# Nanobody mutations at a helix-and-loop site on chorismate mutase

An aspartate in a loop between helices marked this site on an actinomycete chorismate mutase, placing a negative charge beside a largely nonpolar patch. The binder was a 113-residue nanobody. Every structure and outcome here came from prediction, and none from laboratory measurement.

Target sequence: MLALRGATQVASNDPHEIVRATTELLRELVTRNALDPADLISIWFTASPDLTAAYPARAAREMGFVDVPLMCASEIDVPGGSPRAVRVLIHTHSARPRAEAAHVYLHGAASLRPDLVTGAPAGSVEA

Starting nanobody, numbered sequentially rather than by an antibody scheme: EVQLVESGGGVVQPGGSLRLSCVASRIIFRLSTMAWYRQTPGNQRDWLATILPNGFALYADSVKGRFTVSRDNAKNTVYLQMNSLRPEDTALYYCRDSRRDYWGQGTLVTVSS

The two are predicted to dock like this:
């Protein structure tokens, strides 16, 4: 079993932007990790408190992830937290070791984990 | 019983193209998630592409831009269009019904240099 993490940032609290950006993030996570969607166990989405216009999980439903359990949550509103962020946690069937996981940080979210932009293993500064 | 039958494999020169077909029977094909894999001797099957029931397609980095997966629900068929073939694409190619974890018998693609 393998866990994968990703994040992205949108320009505004707009339902189409949230869904499009989350779709892009999911596609990159699947592509970079060579994941068959049928092997996905669960997808967890979080959104910063300023994102209320759509559930990020709508992206997965519109992509057609029909058998994967999905969960959305609002992030705790910590002062100084990153605005307009969507984060994803994926659990999947995989024989690949944890060190080979390609976590994905797009757009403004790349600044949260500069050590991960090149595909290097995690040294997290922010959760 | 569910059957998946791949076809369209063969011998092709580097840079060439092939179109693989997989015909499904005894499944509700319009609801199926279909995938293509390939395998070389002594190795695990590698995921290449998945097409979801609504036609959304996902690709492994190794084939993105060269391979295209598509489906024809009226014919219960999934296709893999393979362009710009390389010797390393030589493999046995399988289709998979991902919801029920059924596999075809495979079709051999040989890219000879």
């Amino acid at each position: 079993m393998l866990a994968l993490r990703g994040a992205t940032q949108v320009a505004s609290n707009d339902p189409h932007e949230i869904v499009r950006a989350t779709t892009e993030l999911l596609r990159e996570l699947v592509t970079r990790n060579a994941l068959d969607p049928a092997d996905l166990i669960s997808i967890w989405f979080t959104a910063s408190p300023d994102l209320t216009a759509a559930y990020p999980a709508r992206a997965a439903r519109e992509m057609g992830f029909v058998d994967v359990p999905l969960m959305c949550a609002s992030e705790i509103d910590v002062p100084g937290g990153s605005p307009r962020a969507v984060r994803v946690l994926i659990h999947t069937h995989s024989a690949r070791p944890r060190a080979e996981a390609a976590h994905v940080y797009l757009h403004g979210a790349a600044s949260l984990r500069p050590d991960l932009v090149t595909g290097a293993p995690a040294g997290s500064v922010e959760a | 019983e569910v059957q998946l039958v791949e076809s369209g494999g063969g011998v092709v020169q580097p840079g060439g193209s092939l179109r693989l077909s997989c015909v499904a029977s005894r499944i509700i094909f319009r609801l199926s998630t279909m995938a293509w894999y390939r395998q070389t001797p002594g190795n695990q099957r590698d995921w290449l592409a998945t097409i979801l029931p609504n036609g959304f397609a996902l690709y492994a980095d190794s084939v993105k831009g060269r391979f295209t997966v598509s489906r024809d629900n009226a014919k219960n068929t999934v296709y893999l269009q393979m362009n710009s073939l390389r010797p390393e694409d030589t493999a046995l190619y399988y289709c998979r019904d991902s919801r029920r974890d059924y596999w075809g018998q495979g079709t051999l693609v040989t890219v000879s240099s």

That aspartate, target D36, initially formed hydrogen bonds with binder Y37 and T50 and a salt bridge with binder R96. The binder's CDR2 loop lay across the neighboring patch, which included target V30, P37, M63 and F65. Each candidate was built from the running best and compared with it. Mutations always refer to the binder.

## 1. A57E/L58F

In CDR2, A57 made a backbone hydrogen bond to target R27, and L58 rested against target R27, V30, P37 and F65. The candidate ranked higher, and both mutations were carried forward.

E57 kept the backbone bond. F58 retained leucine's partners and reached target M63, whose backbone also gained a hydrogen bond from binder N54. The larger ring plausibly filled the patch better, although this pairing did not separate the two mutations.

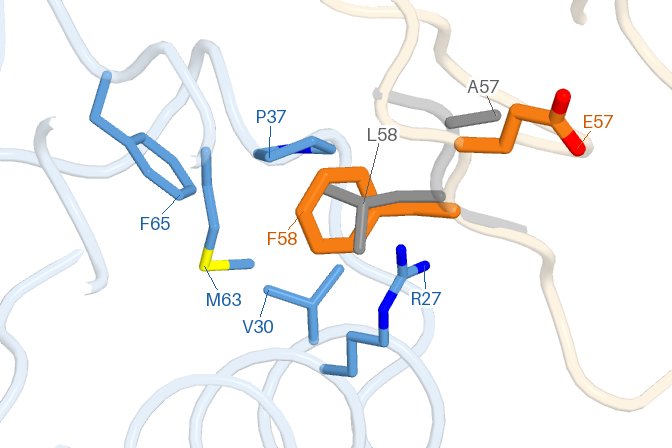
A57E/L58F beside target R27, V30, P37, M63 and F65, with old side chains gray, new ones orange and target residues blue. In every panel, a dashed line is a polar contact in that particular model; some don't hold up in repeat predictions, and the text doesn't count them.

## 2. F58M/S98W

F58 covered the nonpolar patch, while S98 in CDR3 was hydrogen-bonded to target D36. Computed binding fell sharply.

No reliable pose emerged, so new contacts could not be assigned. Losing the ring or crowding D36 with tryptophan could each have been responsible.

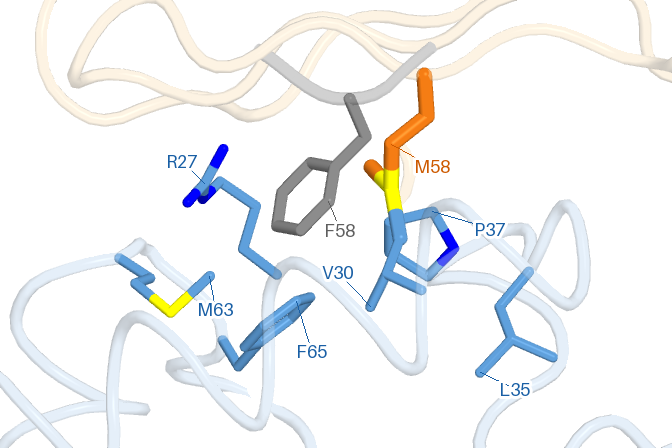
F58M among target R27, V30, P37, M63 and F65.

## 3. L52M

L52 in CDR2 lay against the target loop at G64 and F65. With methionine there, the modelled interface improved, and the candidate became the running best.

M52 touched the same residues. Elsewhere, binder D61 gained contact with target T31 and binder R99 with target D67, while N54 lost its bond to target M63 and F58 left target R27. A flexible, unbranched side chain may have fitted the loop more comfortably, but the contacts gave no clear explanation.

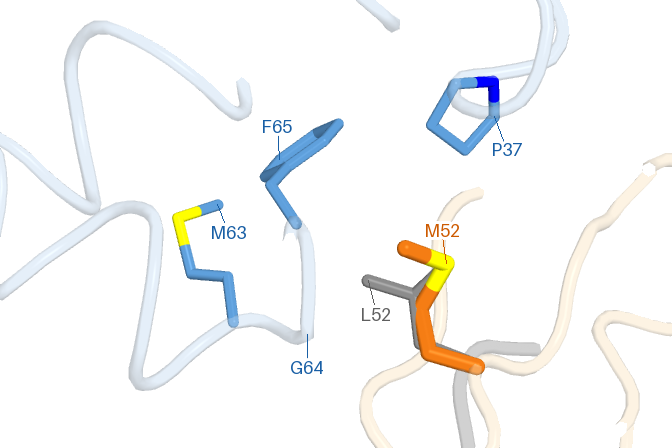
L52M near target P37, M63, G64 and F65.

## 4. F56L/F58I

Both rings belonged to CDR2: F56 met target T23, R27 and M63, and F58 met target V30, P37, M63 and F65. This candidate ranked far lower.

The pose shifted, leaving L56 on target R27 alone and I58 on target V30, A34 and P37. Binder P53 reached target G64, but framework residues Y37 and W47 lost some packing. The smaller side chains apparently could not hold the binder against M63 and F65.

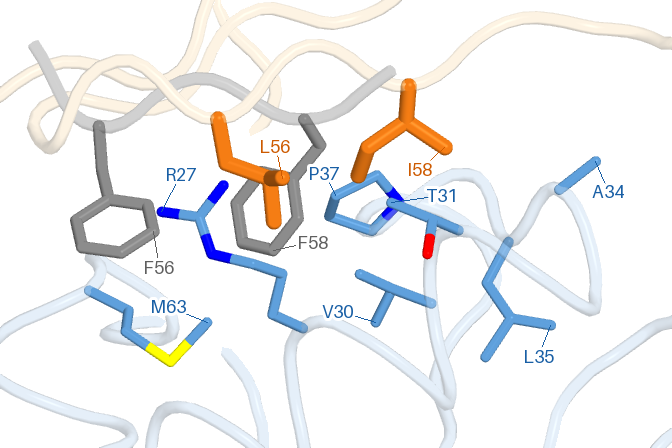
F56L/F58I with target R27, V30, A34, P37 and M63.

## 5. F56L

Here the ring spanning target T23, R27 and M63 was replaced on its own. Computed binding went down steeply.

L56 touched only M63. Binder W47 also left target V30, and binder Y59 lost its backbone hydrogen bond to target T31. Nonpolar character alone was evidently insufficient, probably because a broad ring was needed to bridge the two helices.

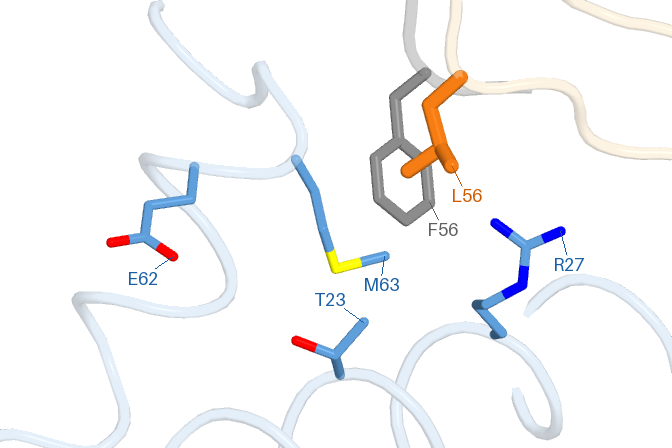
F56L beside target T23, R27, E62 and M63.

## 6. T50L/N54H

In CDR2, T50 hydrogen-bonded to target D36 and touched target P37, while N54 bonded to the backbone of target E62. The modelled interface deteriorated severely.

The binder could not be placed with confidence. Leucine lacked threonine's hydroxyl and histidine changed the shape of a hydrogen-bond donor, so either could have contributed.

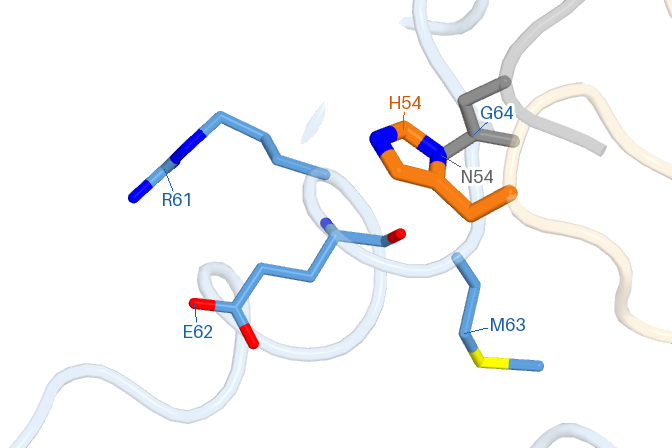
N54H near target R61, E62, M63 and G64.

## 7. F58L

This mutation restored the starting leucine where F58 contacted target V30, P37, M63 and F65. The candidate ranked lower.

L58 touched target R27, V30 and P37 but missed M63 and F65. As a single change, it supported the idea that the ring had contributed in candidate 1 by reaching across the patch.

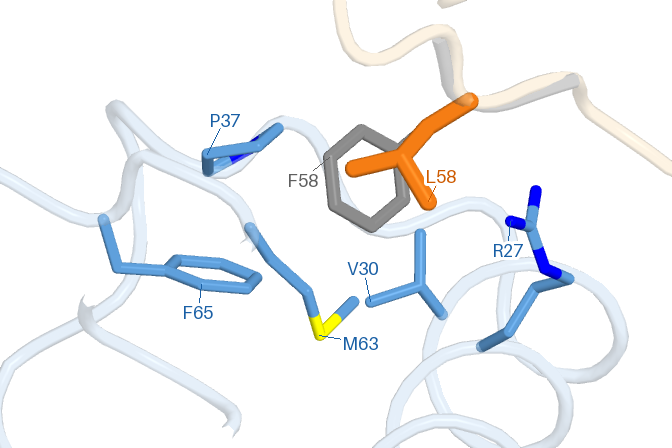
F58L among target R27, V30, P37, M63 and F65.

## 8. F56R

Arginine replaced the ring lying on target T23, R27 and M63. A large drop in computed binding followed.

R56 contacted only target G64. Binder M52 left target G64 and F65, and T50 left target P37, despite new contacts from F58 to target G64 and D61 to target T31. As with leucine, loss of the flat ring was the likely cause, perhaps compounded by a positive charge near target R27.

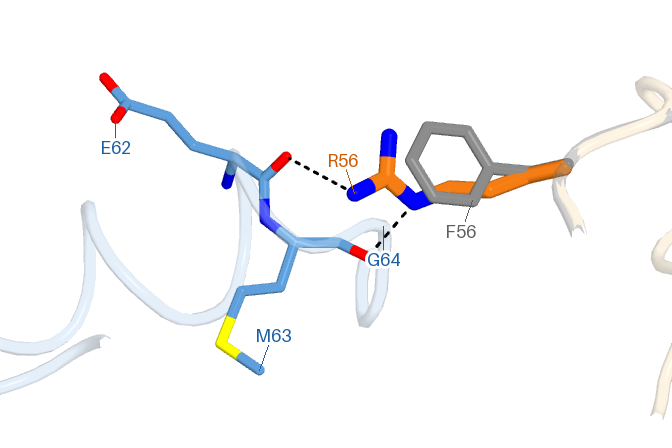
F56R with target E62, M63 and G64, the two designs superimposed.

## 9. T50V/R96I

Both original residues engaged target D36, T50 by a hydrogen bond and R96, in CDR3, by a salt bridge. R96 also paired with target D39. The candidate ranked much lower.

No dependable pose was found. Valine roughly preserved threonine's shape, but neither replacement could bond to a carboxylate, which probably left the aspartates short of polar partners.

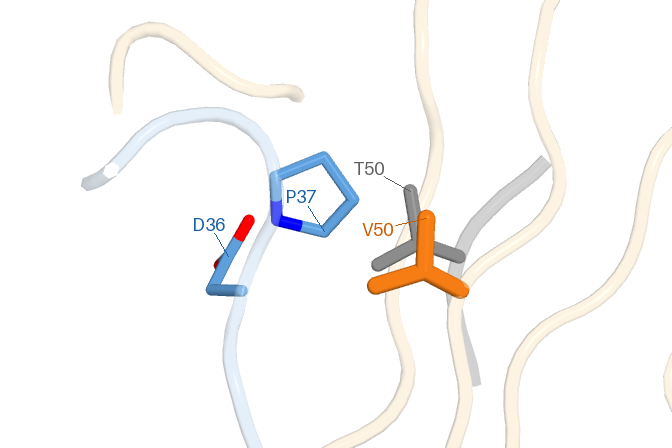
T50V next to target D36 and P37.

## 10. F58I

Isoleucine alone was substituted for the ring on target V30, P37, M63 and F65. Computed binding went down.

Like leucine, I58 reached target R27, V30 and P37 but neither M63 nor F65. Binder Y59 and D61 also lost their contacts with target T31, and R99 packed less against target D67. A branched aliphatic side chain again seemed too short for the patch.

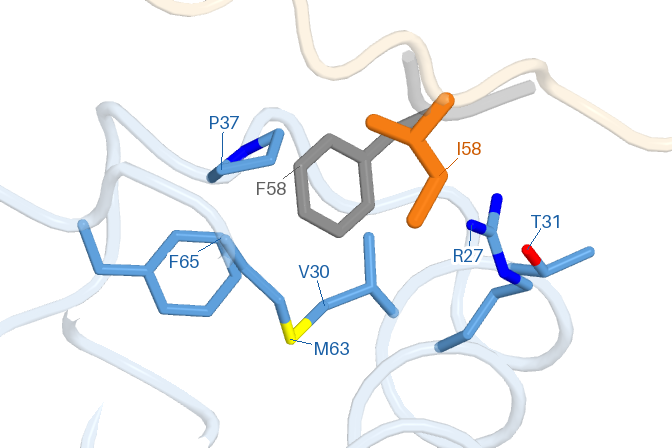
F58I with target R27, V30, T31, P37, M63 and F65.

## 11. I28P/M52A

I28 in CDR1 had no persistent target contact, whereas M52 sat against target G64 and F65. The modelled interface deteriorated.

P28 stayed clear of the target, and A52 only grazed target M63 and G64. Lost packing on F65 was the simplest explanation, although proline might have altered CDR1.

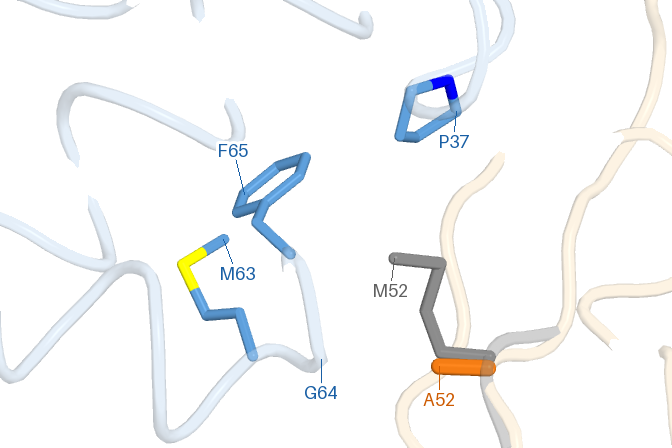
M52A near target P37, M63, G64 and F65.

## 12. M52K/F58L

M52 and F58 shared target F65, with M52 also touching target G64 and F58 covering target V30, P37 and M63. The pair ranked far below the running best.

The prediction settled on no trustworthy pose. F58L alone had cost less, suggesting that lysine's charge beside the nonpolar patch added to the damage.

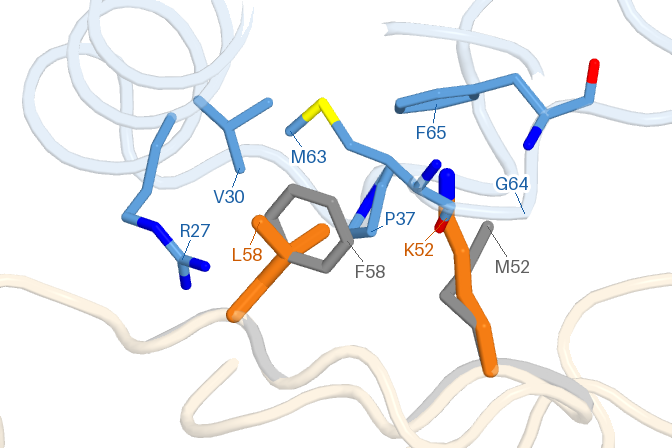
M52K/F58L superimposed on the earlier design, with target V30, P37, M63, G64 and F65.

## 13. F58V/S98A

These mutations shortened F58, on the nonpolar patch, and removed the S98 hydroxyl that bonded to target D36. Computed binding dropped substantially.

V58 reached only target V30 and P37, and A98 touched target A38 in place of the hydrogen bond. Both the reduced coverage and the lost polar partner probably mattered, in unknown proportions.

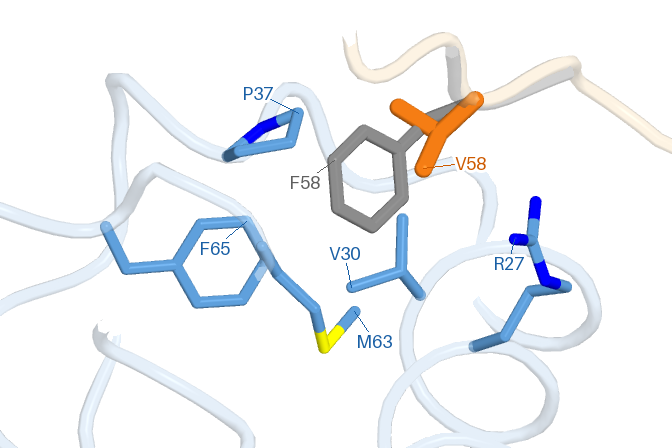
F58V among target R27, V30, P37, M63 and F65.

## 14. P53A/R99K

P53 in CDR2 made no lasting target contact, while R99 in CDR3 lay against target D67 and formed a salt bridge with it. Computed binding went up, and this candidate became the running best.

A53 likewise stayed off the target, and K99 kept the salt bridge without the additional packing. The contacts did not explain the gain, which could have come from a less constrained CDR2 or a better-placed charge.

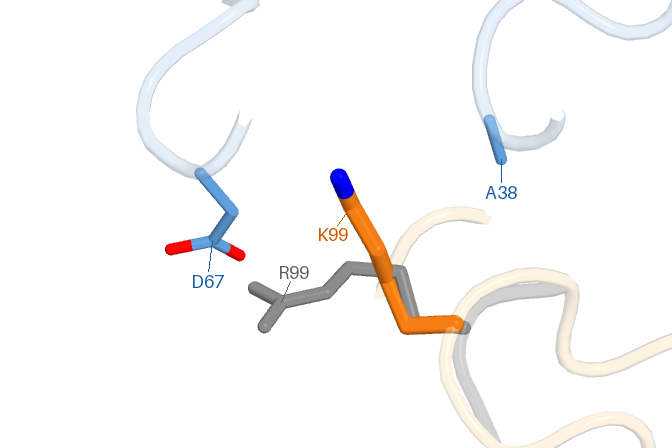
R99K beside target A38 and D67.

## 15. F58N/R96F

F58 occupied the nonpolar patch, and R96 formed salt bridges with target D36 and D39. The modelled interface deteriorated greatly.

The binder adopted a different pose. N58 hydrogen-bonded to target E28 and T31, while binder F96 touched target A34 and the target's own R96. Making the patch contact polar and the aspartates' partner nonpolar likely mismatched both parts of the site.

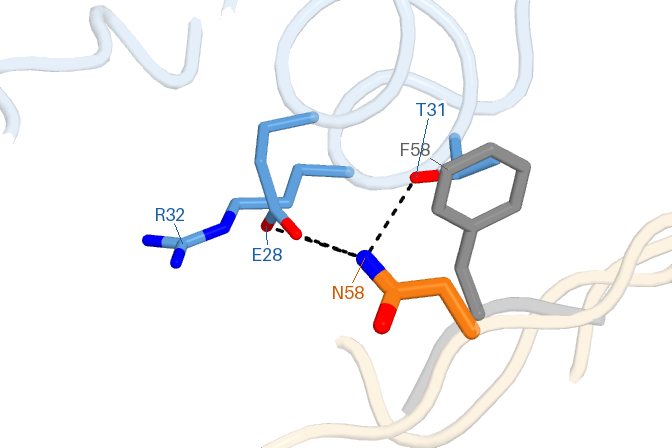
F58N with target E28, T31 and R32, the two designs superimposed.

## 16. T50Y/S98F

T50 and S98 each offered a hydroxyl to target D36, and T50 also touched target P37. With aromatic residues at both positions, the candidate ranked far lower.

No credible pose remained. The rings were probably too bulky for the space around D36, even though tyrosine retained a hydroxyl.

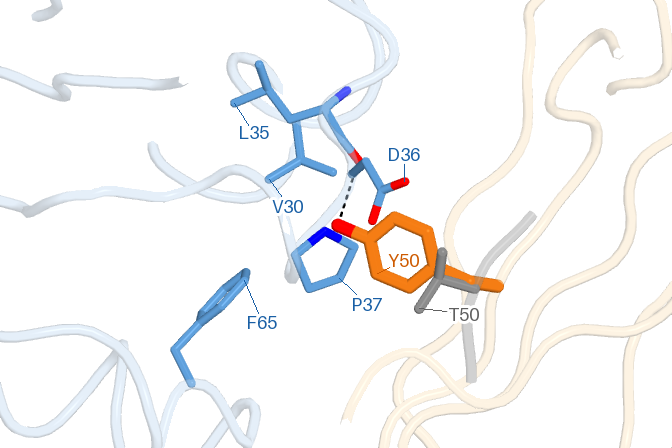
T50Y near target V30, L35, D36, P37 and F65.

## The resulting design

Candidate 14 was the overall best, carrying L52M/P53A/A57E/L58F/R99K. It ranked far higher than the starting nanobody, and its interface was predicted with confidence.

Final sequence: EVQLVESGGGVVQPGGSLRLSCVASRIIFRLSTMAWYRQTPGNQRDWLATIMANGFEFYADSVKGRFTVSRDNAKNTVYLQMNSLRPEDTALYYCRDSKRDYWGQGTLVTVSS

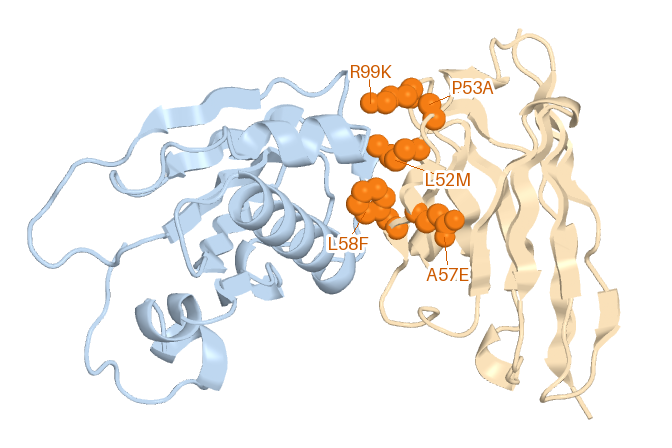
The final complex, with the target pale blue, the binder pale orange and side chains differing from the start as orange spheres.

## What the predictions favored

The clearest preference was for phenylalanine at binder positions 56 and 58, the first bridging target T23, R27 and M63 and the second covering target V30, P37, M63 and F65. Methionine was preferred to leucine at binder position 52, against target G64 and F65. Framework W47 packed alongside, and binder positions 57 and 59 held target R27 and T31 through backbone hydrogen bonds.

Around target D36, the favored design kept polar partners: binder Y37, the small hydroxyl-bearing T50 and S98, and R96, which also paired with target D39. Binder K99 supplied a positive charge for target D67. Evidence for these polar positions was less direct, because Y37 was never varied and the others changed only in paired mutations.

The predictions argued against smaller side chains at positions 56 and 58, positive charges at 52 or 56, and bulky or nonpolar replacements around target D36.